# Side-chain requirements of a minibinder against a (+)-neomenthol dehydrogenase-like protein

The target is a (+)-neomenthol dehydrogenase-like protein from fabids, possibly a single domain of it: MLPCFPRYALVTGANKGIGYGICKKLASSGVVVVLTARNEKRGLDAVESLKELGLSDFVVFHQLDVTDPTSVLSIAEFIKDQFGKLDILVNNAGVPGGIVNGENVLRRVRAVQKVTEALLPLLQLSASPRIVNVSAKLAQLKDSAQKQRHASCGQEATVTEQLK

The starting design is an 84-residue minibinder: NPPSKSNGKQVFFYVAKSKEQILEVSTSLAKAAKDGKEPEIERDGDVYTFYSDGKEIARLEFDDDGNGVFNLYEDGTTFFFRLQ

Modelled complex:
């Protein structure tokens, strides 16, 4: 009823896990979702799986490395050119480095800040913009055996919405 | 009021196993925010104040259940740590 205009979402790090699930849920609700991944092949495979679920009209792939300023600018231009606005930004991508510590957490915080700042002009064109930062457990891996044991625990979704 | 800032304020939510882990990660965050310089930390009960060069750069506060709220001022970021 209210959505006479499509709503557009961008999900970072979305080729698997929580990000993929968010894309699936948003697409199922009629939101046009840009599914992103650092790895192009894995991102295209993820989009293909969503198309096989009947969501072809609501999902598109774009490559994104949140730590690469050129990549961030490229997707901002893509969103501007294709949609003219952005309604939902989901910051789900991690950064390289398998150990969650203060330095790696801060690197992610700063990457999220840069992605958000690049997309903010497009978010400001939305009537109801949403920014969601996905977080993880601190019980993080320091060795290989512990990493294997805690892999699923470290992917618990914690979602925080920031409204403007 | 006229808009005078970009909205850089961010909130992150983490689950921790202990207050000691929350303090350790918070200290590491404060240190990383100042390019690896060790912060000077002052404790007053459940409040930990982090300083670099005499300036307050972060603050960690625990509630009665051991959950923590950590504010990292330079990065405009708040961390909510839930003890589990």
């Amino acid at each position: 009823m209210l959505p006479c205009f499509p709503r557009y979402a961008l999900v970072t790090g979305a080729n698997k896990g929580i990000g993929y699930g968010i894309c699936k849920k948003l697409a199922s609700s009629g939101v046009v979702v840009v599914l992103t991944a650092r790895n192009e092949k894995r991102g295209l495979d993820a989009v293909e799986s969503l198309k096989e679920l009947g969501l072809s009209d609501f999902v598109v792939f774009h490559q994104l490395d949140v730590t690469d300023p050129t990549s961030v600018l490229s997707i901002a231009e893509f969103i501007k050119d294709q949609f003219g606005k952005l309604d939902i930004l989901v910051n789900n991508a991690g950064v390289p480095g398998g150990i969650v510590n203060g330095e790696n957490v801060l690197r992610r915080v700063r990457a999220v800040q840069k992605v958000t700042e690049a997309l903010l002009p497009l978010l400001q064109l939305s009537a109801s913009p949403r920014i969601v930062n996905v977080s993880a457990k601190l019980a993080q891996l320091k060795d290989s055996a512990q990493k294997q044991r805690h892999a699923s625990c470290g992917q618990e979704a914690t979602v925080t919405e920031q409204l403007k | 009021n006229p808009p005078s800032k970009s909205n850089g304020k961010q909130v992150f939510f983490y689950v921790a196993k202990s207050k000691e882990q929350i303090l350790e990660v918070s200290t590491s965050l404060a240190k990383a925010a100042k390019d690896g310089k060790e912060p000077e930390i002052e404790r007053d009960g459940d409040v930990y104040t982090f300083y670099s060069d005499g300036k307050e750069i972060a603050r960690l506060e625990f509630d009665d259940d051991g959950n923590g709220v950590f504010n990292l001022y330079e990065d405009g970021t708040t961390f909510f740590f839930r003890l589990q």

The site on the target comprises a helix spanning Gly102 to Gln113, the loop before it, strand residues Asn133, Ser135, Ala136, Thr158, Thr160 and Gln162, and a helical segment around Leu138. Residues numbered above 84 belong to the target, and the rest to the binder unless stated otherwise. All structures and effects reported here come from computational prediction rather than measurement.

## The first strand and its surroundings

The first mutant combines Lys17→Phe and Leu72→Phe. Loop residue Lys17 has no stable partner, and Leu72, on the fifth strand, grazes target Leu106. This mutant shows poorer predicted binding than the start. It cannot be placed reliably on the target, so the cause remains open.

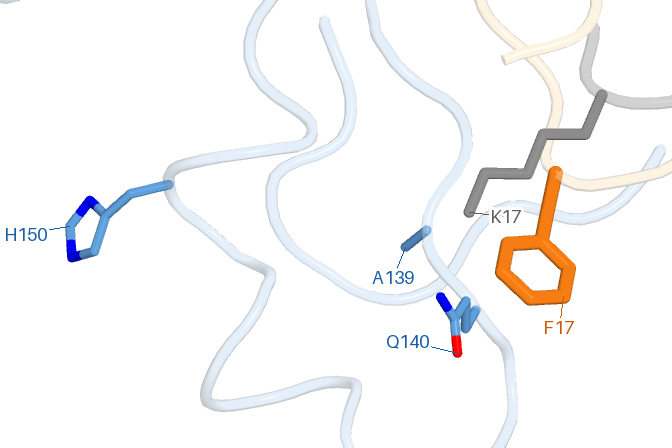
Lys17→Phe near target Ala139, Gln140 and His150, with the old side chain gray, the new one orange and target residues blue. Throughout, dashed lines are the polar contacts of just the one model drawn; the text goes by what most predictions agree on, which may be fewer bonds.

The starting binder is next changed by Val15→Lys and Ser28→Ala. Val15 pairs its backbone with that of target Leu138, while helical Ser28 hydrogen-bonds to the backbone of Gly102. Severe impairment of binding is predicted, and the docking is uncertain. Alanine lacks serine's bonding hydroxyl, but either mutation could be responsible.

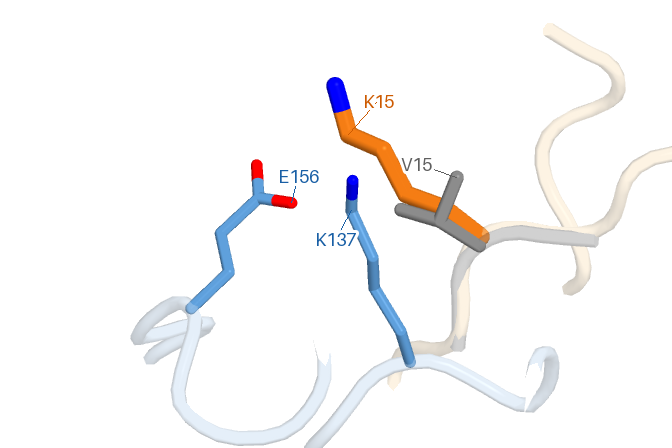
Val15→Lys, superimposed on the earlier pose, near target Lys137 and Glu156.

Gln10→Leu is paired with Lys17→Ile in the loop. Gln10 hydrogen-bonds to the backbone of target Val109 and rests against Val112 and Gln113. Predicted affinity declines. No dependable complex emerges, although leucine's inability to form that side-chain bond may contribute.

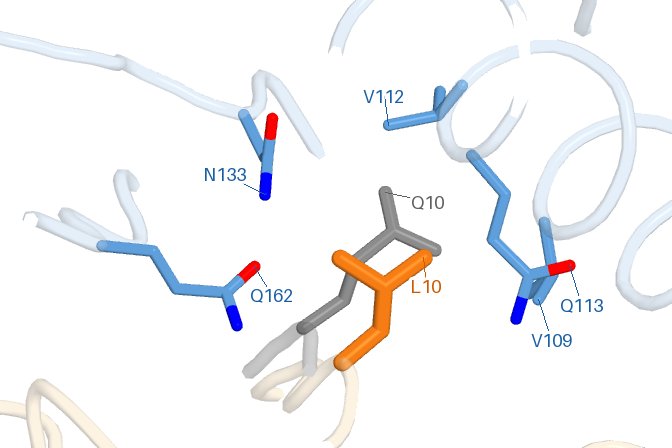
Gln10→Leu beside target Val109, Val112 and Gln113.

Lys9→Leu and Phe81→Val alter a loop residue whose backbone bonds to target Gln162 and a sixth-strand ring lying against Leu138. The mutant shows much poorer predicted binding, with no well-defined placement. Valine may be too short to cover Leu138, but its effect is not isolated.

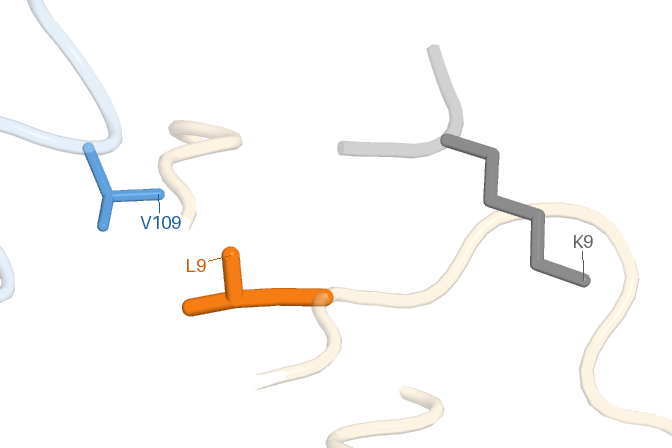
Lys9→Leu, superimposed on the earlier pose, with target Val109.

## The middle of the first strand

The start, still the running best, is changed by Val11→His and Phe13→Asn. Val11 contacts target Thr160, while Phe13 lies against Thr158 and bonds through its backbone to Ser135. Enhanced binding is predicted, and both mutations are carried forward. His11 only brushes Asn133, as Asn13 does Ser135 and Ala136, so the contacts do not explain the gain. Polar side chains may simply suit this polar surface better.

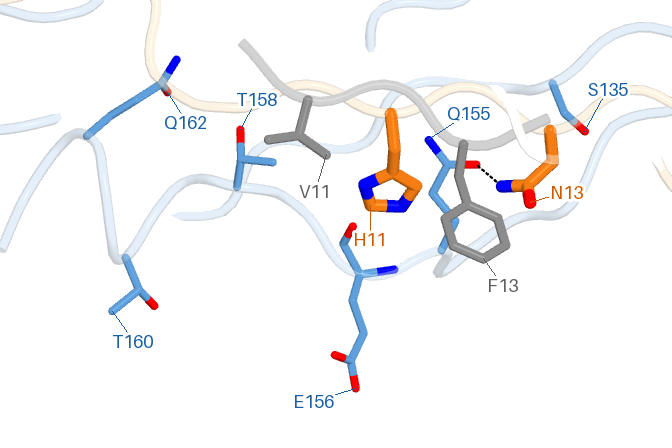
Phe13→Asn and Val11→His opposite target Ser135, Thr158, Thr160 and Gln162.

Asn13→Gly removes the side chain from the residue skimming target Ser135 and Ala136. Modelled affinity improves, making this the running best. The Gly13 backbone bonds to Ser135, and both Gly13 and Val15 form backbone hydrogen bonds with the main chain of Ala136. Less bulk probably lets the two strands approach more closely.

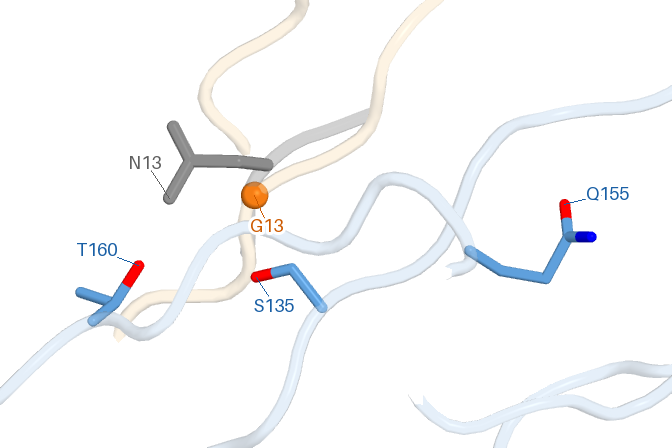
Asn13→Gly near target Ser135, Gln155 and Thr160.

Tyr14→Ile comes with Gln84→His. Tyr14 sits among target Val105, Ala136 and Leu138, whereas terminal Gln84 lightly meets Lys137 and Glu156. The mutant shows poorer computed binding. Ile14 retains only Leu138, His84 has no lasting contact, and binder Phe81 loses its contact with Leu138. The shorter, branched isoleucine plausibly fails to fill the ring's space, though His84 may also contribute.

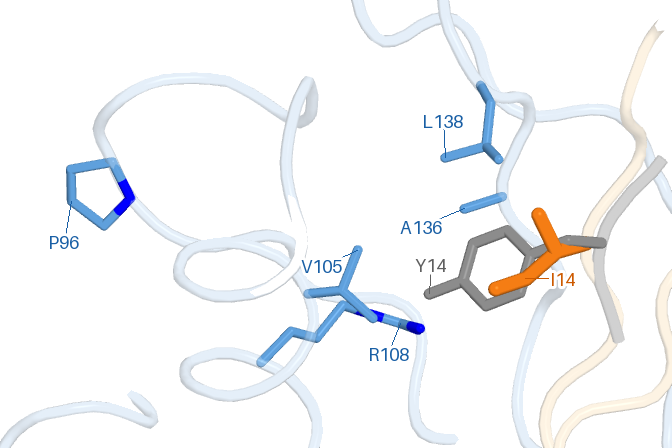
Tyr14→Ile among target Val105, Arg108, Ala136 and Leu138.

The binder is changed by His11→Gly, where the backbone now bonds to target Asn133 and Gln162. The predicted consequence is impaired binding. Gly11 bonds to Thr160 instead, and Gly13 loses its pairing with Ala136. A second glycine may make the strand too flexible.

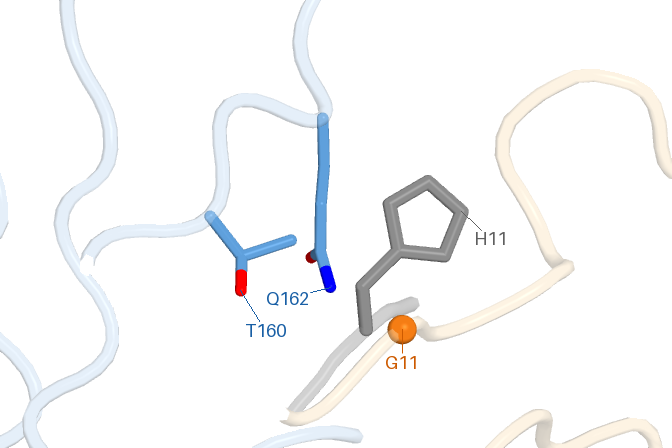
His11→Gly beside target Thr160 and Gln162.

## The helix and the neighbouring strands

Val25→Leu and Gly76→Glu affect a helix residue in marginal contact with target Gly102 and Leu138, and a sixth-strand residue with no regular partner. Predicted affinity rises, and the pair joins the running best. Leu25 lies against Asn101 and Leu138, while Glu76 just reaches Gln113. Binder Ala16 gains contact with Leu138 and Gly13 bonds to Thr160, although the backbone pairing with Ala136 is lost. Leucine's longer reach is a likely explanation, but neither mutation is tested alone.

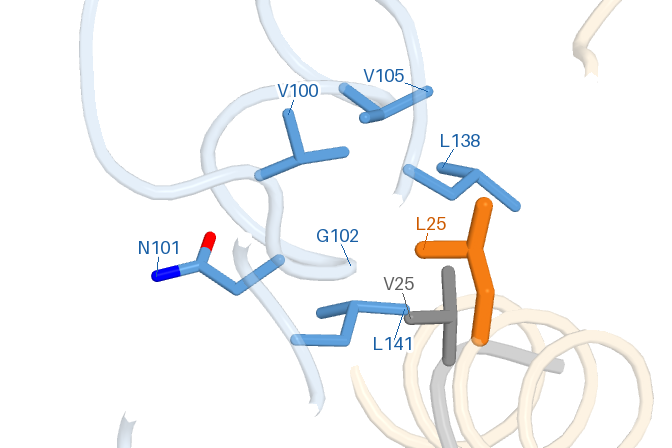
Val25→Leu among target Asn101, Gly102, Val105 and Leu138.

The next mutant carries Gly13→Ser and Ala33→Gln. The Gly13 backbone bonds to target Ser135 and Thr160, and helical Ala33 grazes Leu106 and Arg110. Predicted binding is essentially unchanged, and neither mutation is kept. Ser13 preserves the backbone bonds, adds a side-chain bond to Thr160 and touches Thr158, while Gln33 stays peripheral. A small polar residue thus appears tolerable at position 13.

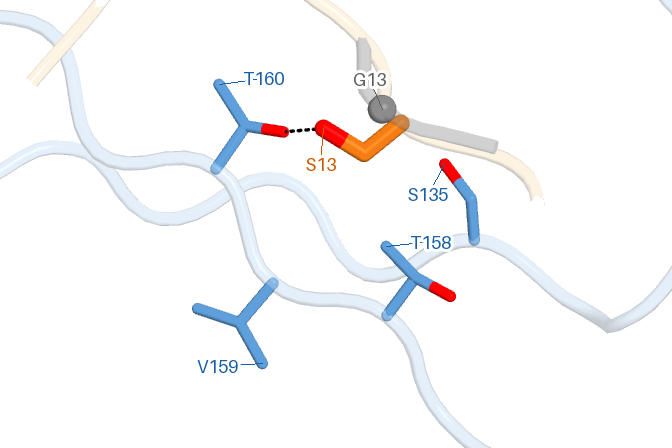
Gly13→Ser facing target Ser135, Thr158 and Thr160.

The running best is changed by Gln10→Leu and Gln21→Ala. Gln10 bonds to the target backbone at Val109 and Gln113, and helical Gln21 rests on Leu138 and bonds to its backbone. Impairment of binding is predicted. The binder shifts: Leu10 contacts Val112 and Gln113, Ala21 disengages, and His11 loses its backbone bonds. The glutamine amides probably help to position the binder, in shares that cannot be separated here.

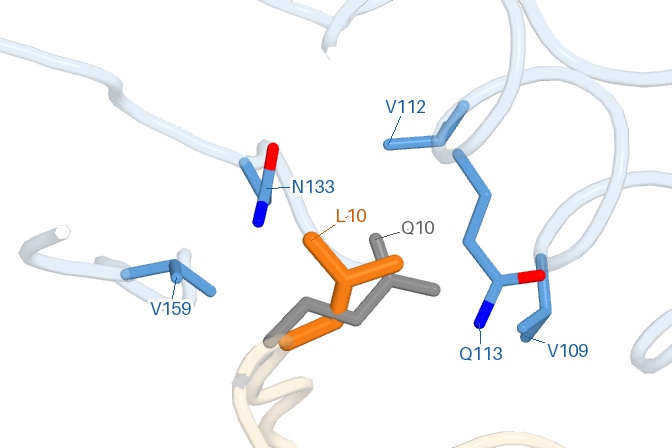
Gln10→Leu near target Val109, Val112 and Gln113, with the old binder superimposed on the new pose.

Phe12→Val accompanies Glu76→His. Phe12 nestles against target Val109, Val112 and Asn133, while Glu76 skims Gln113. Computed affinity declines sharply. Val12 keeps only a faint contact with Val109, and His76 remains at the edge of Gln113. Loss of the ring's hydrophobic packing seems the likelier cause, though the charge at position 76 also changes.

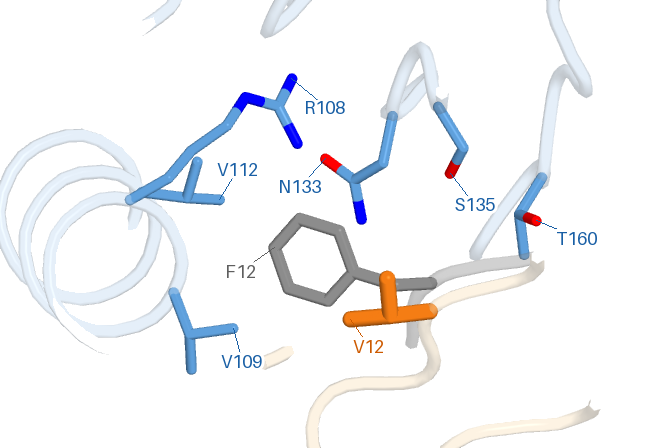
Phe12→Val among target Arg108, Val109, Val112 and Asn133.

## The connecting loop and the strand before it

Ser18→Gln alters a loop residue with no persistent target contact. The mutant shows far poorer predicted binding and cannot be docked with confidence. The contacts offer no explanation, although serine might support the turn into the helix.

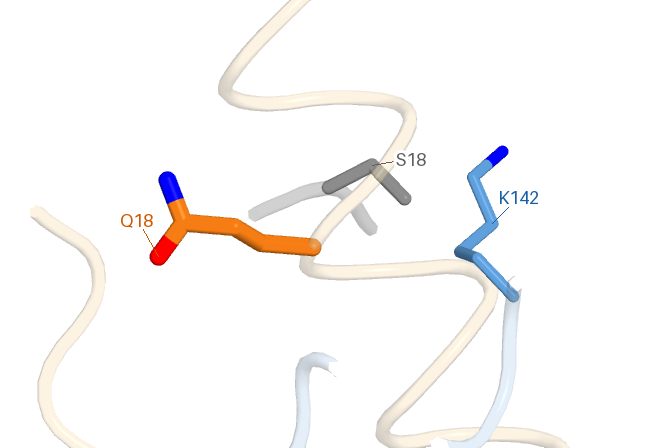
Ser18→Gln, superimposed on the earlier pose, near target Lys142.

The binder is changed by Tyr14→Arg and Lys17→Ala. In the running best, Tyr14 contacts target Val105, Ser135, Ala136 and Leu138, and Lys17 leans on Ala139. A large impairment of binding is predicted, leaving the geometry unresolved. A charge in tyrosine's largely nonpolar surroundings is probably costly.

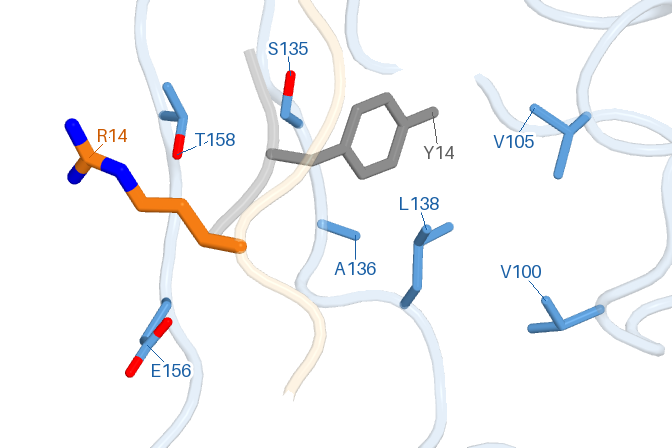
Tyr14→Arg with target Val105, Ser135, Ala136 and Leu138.

Tyr14→Arg alone replaces the same ring while retaining Lys17. Predicted affinity again falls steeply, so this mutation suffices for a large loss. The binder moves, Arg14 bonds to the backbone of target Asp57 outside the site, and the binder helix loses contacts with Leu138 and Glu103. Together with the isoleucine mutant, this suggests that position 14 needs a broad, uncharged ring.

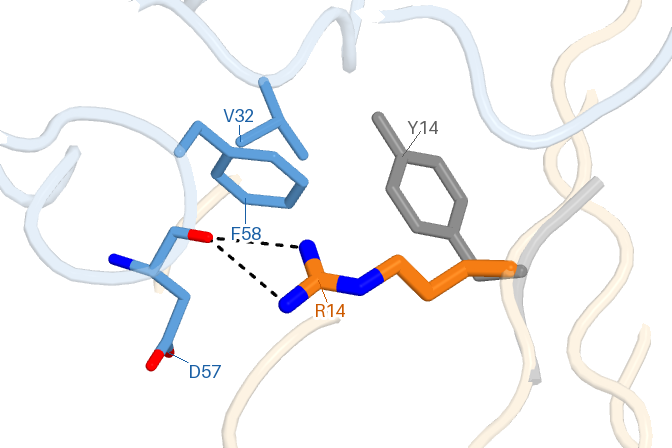
Tyr14→Arg near target Val32, Asp57 and Phe58, with the old binder superimposed on the new pose.

Gln10→Tyr and Gly13→Pro replace, respectively, the amide bonded to the target backbone at Val109 and Gln113, and the glycine bonded to Ser135 and Thr160. The mutant shows weaker modelled binding. Tyr10 touches Gln113 and Pro13 touches Ser135, but neither retains the hydrogen bonds. Tyrosine's different geometry and proline's lack of a backbone NH could both contribute.

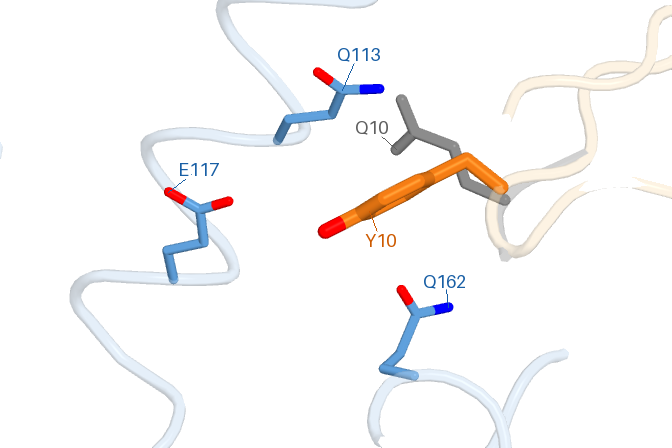
Gln10→Tyr beside target Gln113, Glu117 and Gln162.

## The interface as a whole

The best design carries Val11→His, Phe13→Gly (by way of Asn), Val25→Leu and Gly76→Glu. Its interface is modelled with confidence, and its predicted binding is far better than that of the start.

Its sequence is: NPPSKSNGKQHFGYVAKSKEQILELSTSLAKAAKDGKEPEIERDGDVYTFYSDGKEIARLEFDDDGNGVFNLYEDETTFFFRLQ

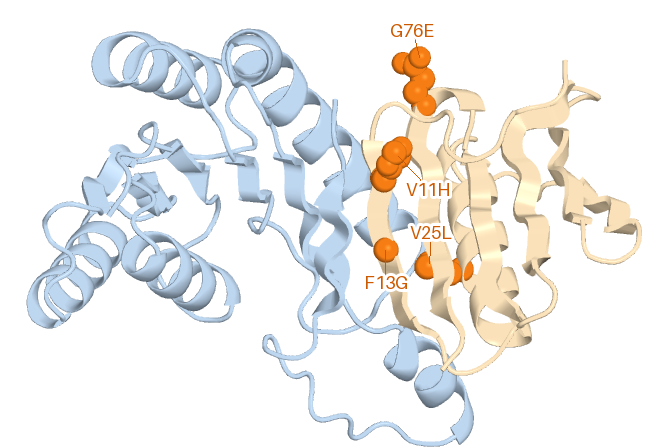
The final complex, with the target pale blue, the binder pale orange and side chains differing from the start as orange spheres.

The predictions favor a first strand with aromatic rings at positions 12 and 14, Phe12 against target Val109 and Val112, and Tyr14 between Val105 and Leu138. Position 13 is best kept small, as glycine or perhaps serine, while histidine is preferred to glycine at position 11. The best design also covers the target's nonpolar residues with Leu25, Leu29, Phe79 and Phe81. Around them, Gln10, Gln21 and Ser28 hydrogen-bond to the target backbone, and Asp75 forms a salt bridge with Arg110. Support for these surrounding positions comes only from paired mutations or modelled contacts.

The predictions argue against shrinking the interface rings, placing arginine at position 14, or replacing the side chains that bond to the target backbone. They also counsel caution with proline at position 13 and favor keeping Ser18, despite its lack of a stable partner on the target.